# A nanobody against the helical face of uteroglobin

A phenylalanine on one of uteroglobin's helices is the landmark of this site, with nanobody residues from both CDR2 and the framework gathered around its ring. The target is a small secreted protein, here from a laurasiatherian mammal. All structures and shifts in binding described below come from computation, not experiment.

Target sequence: MRLFLSVLLVTLALCCSKANGITCPALVTEVEKFLFLSMPAYKATLQILYDPPQEIIVAKMTVKACTDQMSFENKMLISSTLAKAMENCK

Starting nanobody: QVQLQESGGGLVQAGGSLRLSCAASGNTDSIMGTGWYRQAPGKEREFVAGIISNGNIDYADSVKGRFTISRDNAKNTVYLQMNSLKPEDTAVYYCAVYVFGSARYIRRREYWGQGTQVTVSS

Predicted starting complex, target first:
């Protein structure tokens, strides 16, 4: 149940983040920023790069509060798996 | 891209202490996390402790309360203080860093040290 919900949430986040012109390396880097930056640093990054509506900031920060509880090993596994899966993507 | 130098291993009696160091050089601003791993002969490599750039710290259950990971950003060095050492802690200890990717290229994100031997005699 939780794994299925996690995969669904990640899929929805990717679909919602499907902005025009985003590349595979940029997508991987965005996920890494989301997983590894501190809450204040990530918020600042969103504001500087995208200046999104406040509702989007609140939604992303709410999800990040949950995913920041993820273990070191799981964050590393997600990052390396994503980078590997995107290896041939340009 | 990132080079790692481990140090601080050696032979110590049970109950003793060692401090391992993992000094990083190169593109160190891109490091998102540093982990310590260990591998005993005939066993799989296992996670020991990790620290993320946001400051979050994790320990394996087997070392919790005995080992402490810390970071000195001025020296680009991560330490593993190992107290109350047991013969079961005998292994080659590796540090590994994971780095942010490039927005332009998919690139290698994991870098590993060569390992340092820790031997705990009874």
């Amino acid at each position: 149940m939780r794994l299925f919900l996690s995969v669904l949430l990640v899929t929805l986040a990717l679909c919602c983040s499907k902005a025009n012109g985003i590349t595979c390396p940029a997508l991987v880097t965005e996920v890494e920023k989301f997983l590894f930056l501190s809450m204040p640093a990530y918020k600042a990054t969103l504001q500087i790069l995208y200046d999104p509506p406040q509702e989007i900031i609140v939604a992303k920060m709410t999800v990040k509060a949950c995913t920041d509880q993820m273990s070191f090993e799981n964050k590393m596994l997600i990052s390396s798996t994503l980078a590997k899966a995107m290896e041939n993507c340009k | 891209q990132v080079q790692l130098q481990e140090s601080g291993g050696g032979l110590v009696q049970a109950g003793g202490s060692l401090r391992l160091s993992c000094a990083a050089s190169g593109n160190t601003d891109s490091i998102m996390g540093t982990g310590w791993y260990r591998q005993a002969p005939g066993k799989e490599r296992e996670f020991v402790a990790g620290i993320i750039s946001n400051g979050n710290i994790d320990y394996a259950d087997s070392v919790k309360g005995r080992f402490t990971i810390s970071r000195d950003n001025a020296k680009n060095t991560v330490y593993l203080q190992m107290n109350s050492l047991k013969p079961e802690d005998t292994a080659v200890y590796y540090c590994a860093v994971y780095v942010f990717g490039s927005a332009r290229y998919i690139r290698r994100r994991e870098y590993w040290g060569q390992g340092t031997q820790v031997t705990v005699s009874s």

Numbering runs sequentially along each chain, with no antibody scheme. The landmark is target F72, and the site also takes in a second aromatic, F36, and the acidic E32. Each mutant is built on, and compared with, the best design so far, which we call the template.

## D58->M

Predicted affinity is lower with D58->M. In the template, this CDR2 aspartate lies against target S71 and F72 and hydrogen-bonds to the F72 backbone. Methionine cannot replace a carboxylate in that role, which probably explains the loss. The mutant has no reliable pose, so its own contacts are unknown.

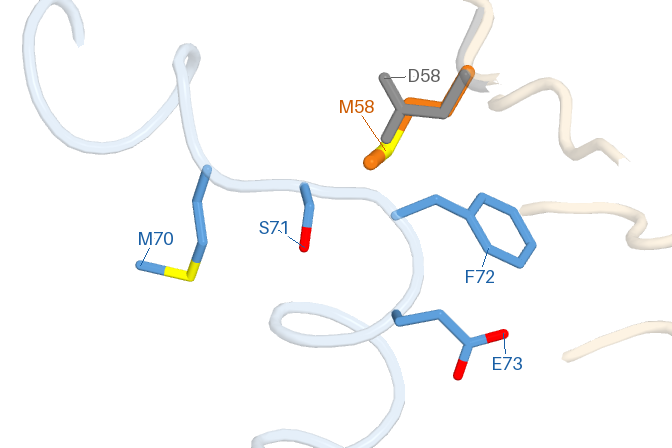
D58->M laid onto the template's pose near target S71 and F72, with the old side chain gray, the new one orange and target residues blue. Dashes in these pictures mark polar contacts in a single prediction; the discussion ignores those that don't recur across predictions.

## G35->F and R109->K

Together, G35->F and R109->K underperform in silico, and the complex cannot be modelled with confidence. Binder G35 in CDR1 only grazes target F72, while R109 in CDR3 rests on E32 and A83 and forms a salt bridge with E32. A ring may not fit where glycine sat, and lysine keeps the charge but loses the broad guanidinium group. Either could be responsible.

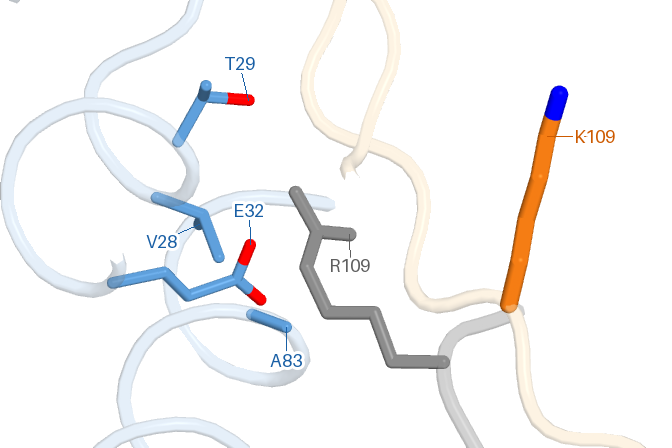
R109->K with target V28, T29, E32 and A83.

## T34->S and Y105->G

The predicted effect of T34->S with Y105->G is negative. Both binder residues are peripheral: T34 in CDR1 brushes target F72, and Y105 in CDR3 brushes P25. Such faint contacts do not explain the result, and the mutant gives no dependable pose. Smaller side chains may support the loops less well.

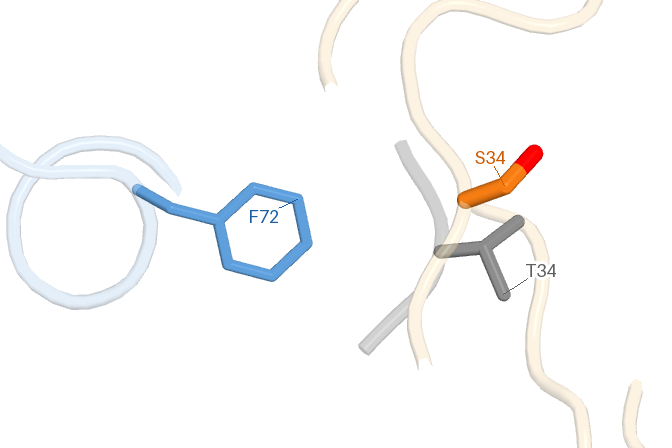
T34->S beside target F72.

## T34->V, G50->T and I51->L

The mutant carrying T34->V, G50->T and I51->L is inferior by the score. All three binder positions, the latter two in CDR2, skirt target F72 in the template. Threonine adds a branched side chain where there was none, so crowding is plausible, but with an uncertain pose and simultaneous changes we cannot assign the cause.

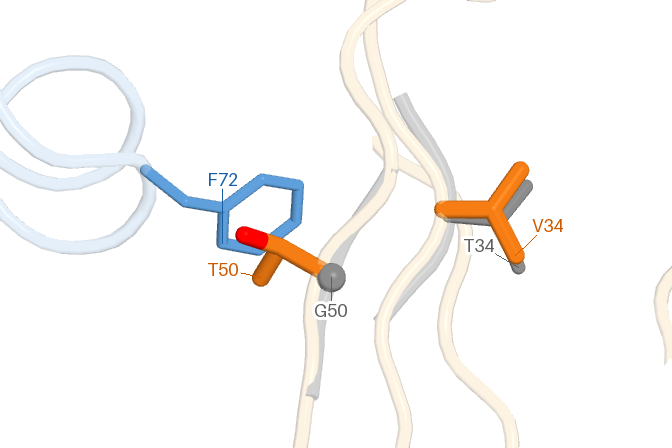
G50->T and T34->V laid onto the template's pose near target F72.

## T34->S and G50->Y

Combining T34->S with G50->Y lowers predicted affinity. Again the original residues make only glancing contact with target F72, and no convincing complex emerges. Tyrosine may need more room than exists beside that ring, although the serine has now appeared in two losing mutants and cannot be cleared.

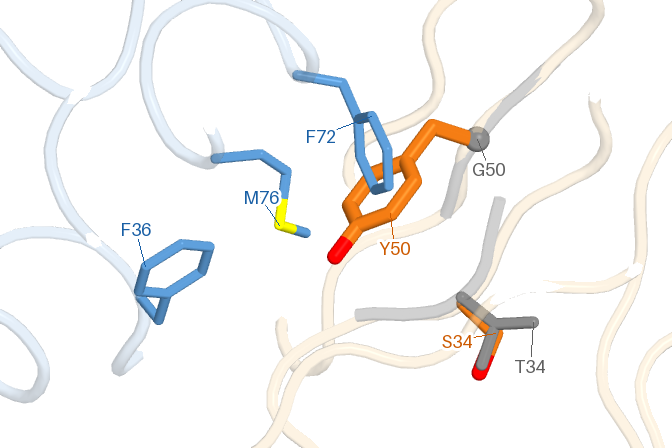
G50->Y and T34->S laid onto the template's pose, with target F36, F72 and M76.

## G50->I and I52->S

G50->I with I52->S underperforms the template in silico. Binder I52 in CDR2 spans target F36, F72 and K75, a natural job for a branched hydrocarbon and a poor one for a small hydroxyl. Isoleucine at the neighbouring position 50 evidently does not compensate and may itself crowd F72. The mutant's placement is too doubtful to check.

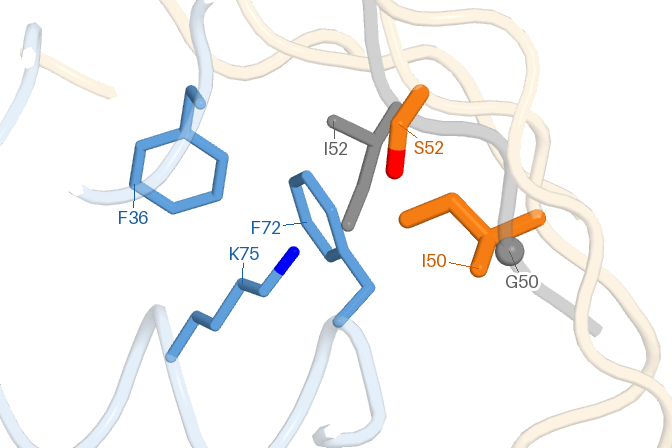
I52->S and G50->I with target F36, F72 and K75.

## N54->I and R109->Y

For N54->I plus R109->Y, the predicted effect is negative, with no trustworthy pose. Binder N54 in CDR2 sits against target S38, a polar loop residue that offers little to isoleucine. Tyrosine at 109 cannot keep the salt bridge to target E32. Both changes put a more hydrophobic group where the template has a polar partner, and either might be costly.

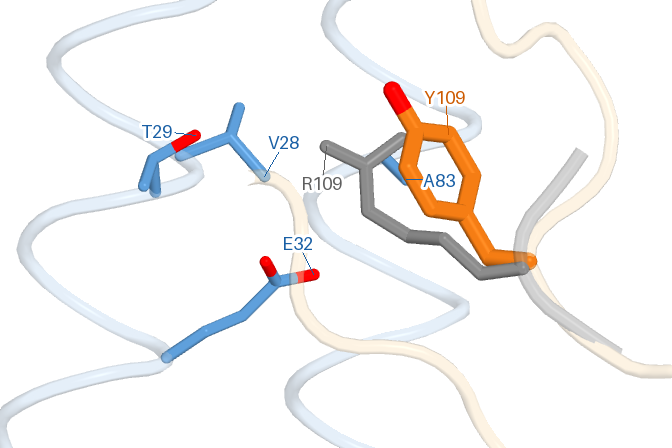
R109->Y laid onto the template's pose, with target V28, T29, E32 and A83.

## Y105->P and I106->F

By the score, the CDR3 pair Y105->P and I106->F is inferior. Binder Y105 hardly reaches the target, but I106 nestles against the nonpolar P25, V28 and M86. Phenylalanine may be the wrong shape for this patch, or proline may bend the loop away from it. The model does not settle on a pose that could tell us.

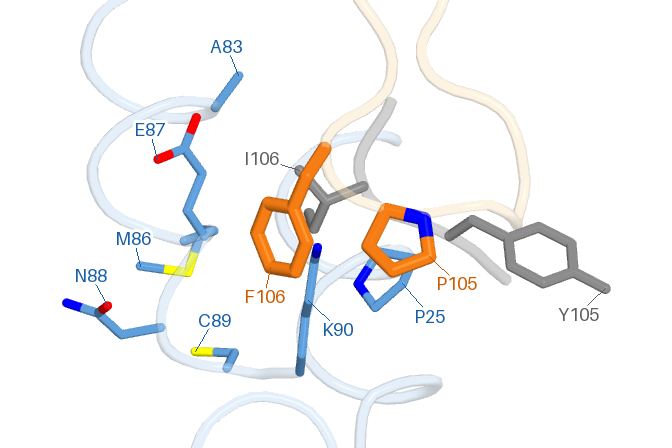
I106->F and Y105->P with target residues including P25, A83 and M86.

## M32->I, I51->T and Y98->T

Predicted affinity falls with M32->I, I51->T and Y98->T. In the template, M32 in CDR1 lies across target E32 and F36, Y98 in CDR3 covers M76 and S79, and I51 just skims F72. The mutant lacks a credible pose, but shorter, branched residues at 32 and 98 would presumably struggle to reach the same surfaces.

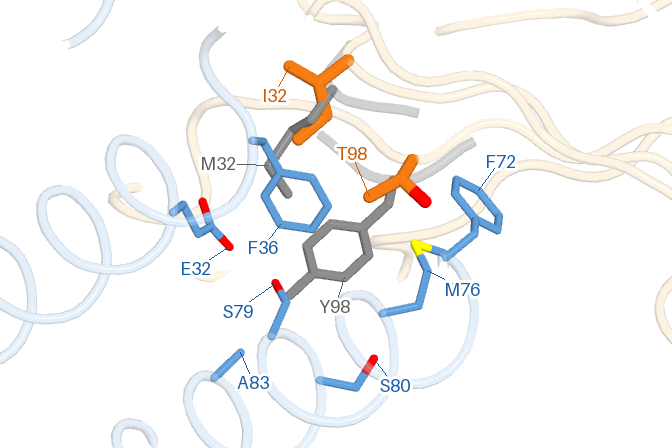
Y98->T and M32->I with target residues including E32, F36, M76 and S79.

## I52->Y, F100->Q and A103->M

I52->Y, F100->Q and A103->M jointly underperform in silico, leaving the binder's position unresolved. Both I52 and the CDR3 residue F100 contact target F36 in the template, with F100 also against E32 and L37. Enlarging one and making the other polar could spoil this hydrophobic cluster. Binder A103, lightly touching the target around P25, grows too, so the blame cannot be divided.

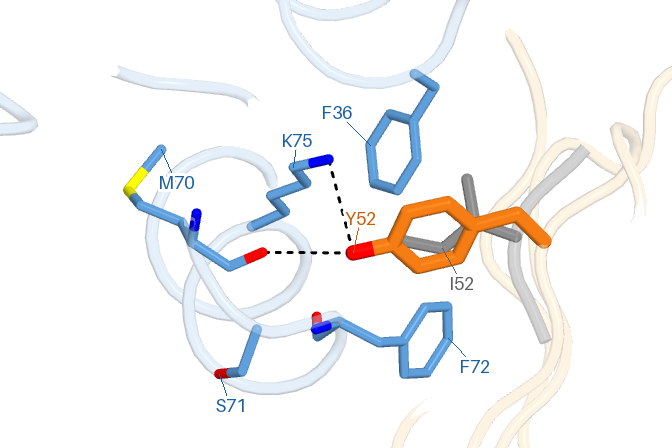
I52->Y with target residues including F36, F72 and K75.

## G101->A

With G101->A, predicted affinity is higher, and this mutant becomes the template. The CDR3 glycine hydrogen-bonds to target E32 through its backbone. Alanine keeps that bond and adds packing against L82 and A83. The methyl probably fills a small nonpolar space, and it may also steady the loop.

The pose shifts as well. Binder M32 gains target M76 and S79, and the hydrogen bond to the F36 backbone passes from binder S53 to N54. Meanwhile binder S102 loses its backbone bond to T29, and I106 leaves P25. The benefit may therefore reflect the whole rearrangement.

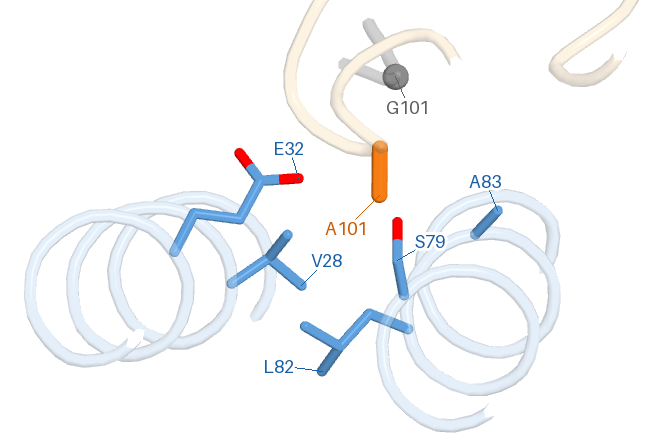
G101->A with the old binder laid onto the new pose, near target V28, E32, L82 and A83.

## S53->A, N54->S and I106->L

The mutant with S53->A, N54->S and I106->L is superior by the score, and all three changes are carried forward. Position 53 only grazes target F36, before and after. N54 hydrogen-bonds to the F36 backbone and leans on F36, L37 and S38; the smaller serine stays against S38 and bonds to F36 main chain to main chain. I106 has no steady contact in this template, whereas leucine reaches target P25 and M86.

Elsewhere, binder M32 trades M76 and S79 for E32, A101 trades L82 for V28, and F100 picks up L37. A snugger CDR2 and renewed hydrophobic contact in CDR3 are both reasonable explanations, but neither is isolated.

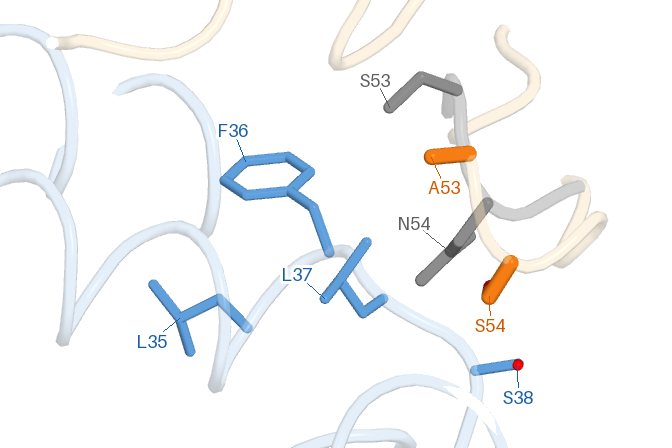
N54->S and S53->A with target L35, F36, L37 and S38.

## G50->A

On its own, G50->A has a negative predicted effect, and the template stays. Alanine turns a glancing contact with target F72 into real packing, and binder M32 regains M76, so the contacts do not explain the loss. Still, threonine, tyrosine and isoleucine here were all in losing mutants too. The likely inference is that position 50 needs glycine, either to leave room for F72 or to suit the binder's backbone.

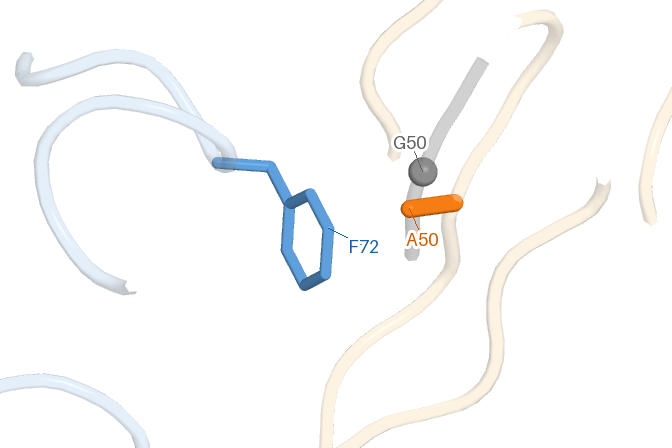
G50->A beside target F72.

## G33->A and I57->T

G33->A with I57->T outperforms the template in silico and replaces it. Binder G33 in CDR1 merely brushes target M76, but alanine packs against both F36 and F72, a good setting for a methyl. Position 57 in CDR2 has no lasting target contact with either residue. Binder M32 gains M76, while Y98 loses F72 and L106 loses P25. The contacts point to the alanine, though an indirect contribution from threonine remains possible.

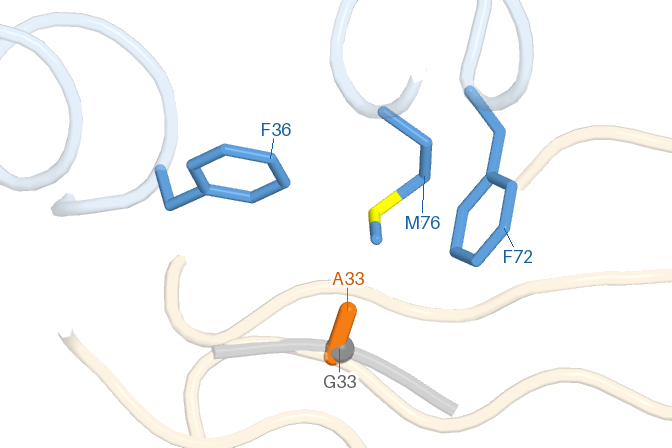
G33->A with target F36, F72 and M76.

## A103->P

A103->P leaves predicted affinity essentially unchanged and is not kept. Both residues make only a light touch on target P25. This part of CDR3 apparently tolerates proline's constrained backbone without profiting from it.

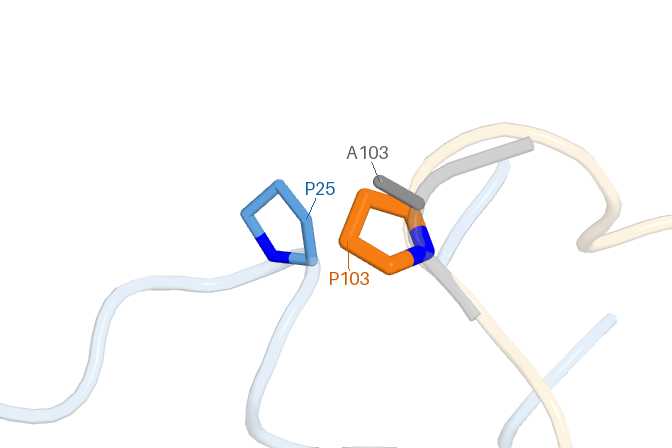
A103->P beside target P25.

## G35->R, A53->V and S54->L

Predicted affinity is far lower with G35->R, A53->V and S54->L, and no reliable pose remains. Arginine puts a long, charged side chain at a binder position bordering target F72. Valine and leucine add bulk where A53 skims the target and S54 lies against L37 and S38, its backbone bonded to F36. Crowding at either place could account for the drop.

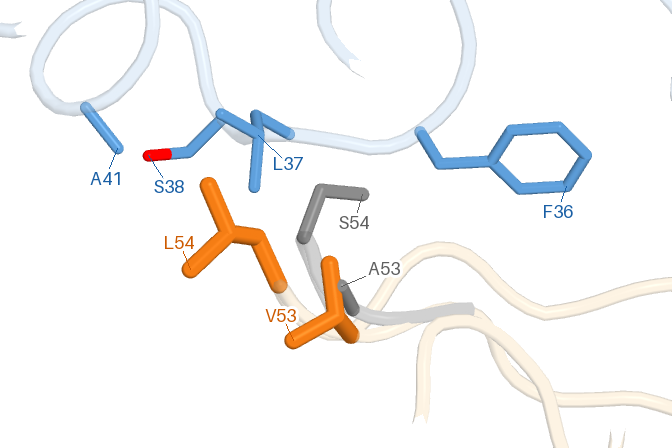
S54->L and A53->V laid onto the template's pose, with target F36, L37, S38 and A41.

## The best design

The best design combines G33->A, S53->A, N54->S, I57->T, G101->A and I106->L. It is far superior to the start by the score, although its modelled interface is only moderately confident.

Final nanobody: QVQLQESGGGLVQAGGSLRLSCAASGNTDSIMATGWYRQAPGKEREFVAGIIASGNTDYADSVKGRFTISRDNAKNTVYLQMNSLKPEDTAVYYCAVYVFASARYLRRREYWGQGTQVTVSS

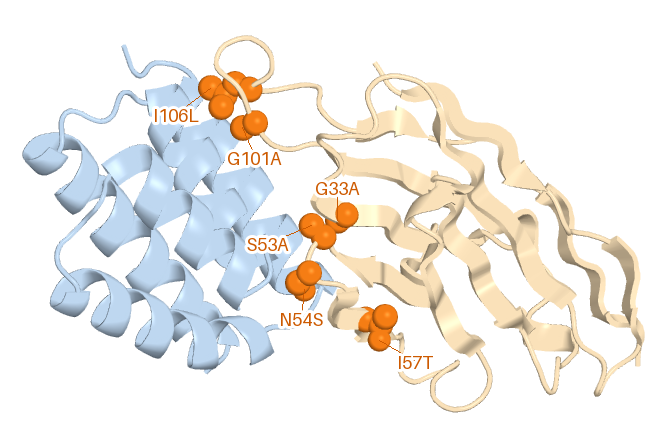
The final complex, with the target pale blue, the binder pale orange and side chains that differ from the start as orange spheres.

## What this target wants

The predictions favor close hydrophobic packing around target F36 and F72. Binder A33 and I52 touch both rings, framework F47 lies on F72, and M32 and F100 lie on F36. Along the neighbouring helical surface, Y98 covers target M76, A101 meets V28, and L106 in the final model rests on V28 and A83.

Polar anchors surround this core. They call for aspartate at binder 58 to bond to the F72 backbone, a compact residue at 54 whose main chain meets that of F36, and backbone bonds from 101 to target T29 and E32. Binder R109 and R107 form salt bridges with target E32 and E87, respectively.

Where something is added, the predictions favor a little in the right place: alanine at 101 and, less certainly, at 33. They favor keeping glycine at 50, where even a methyl is unwelcome, and avoiding methionine at 58. On the weaker evidence of combined changes, they also argue against bulk at 35 and 54, polar replacements at 52 and 100, and giving up the arginine at 109.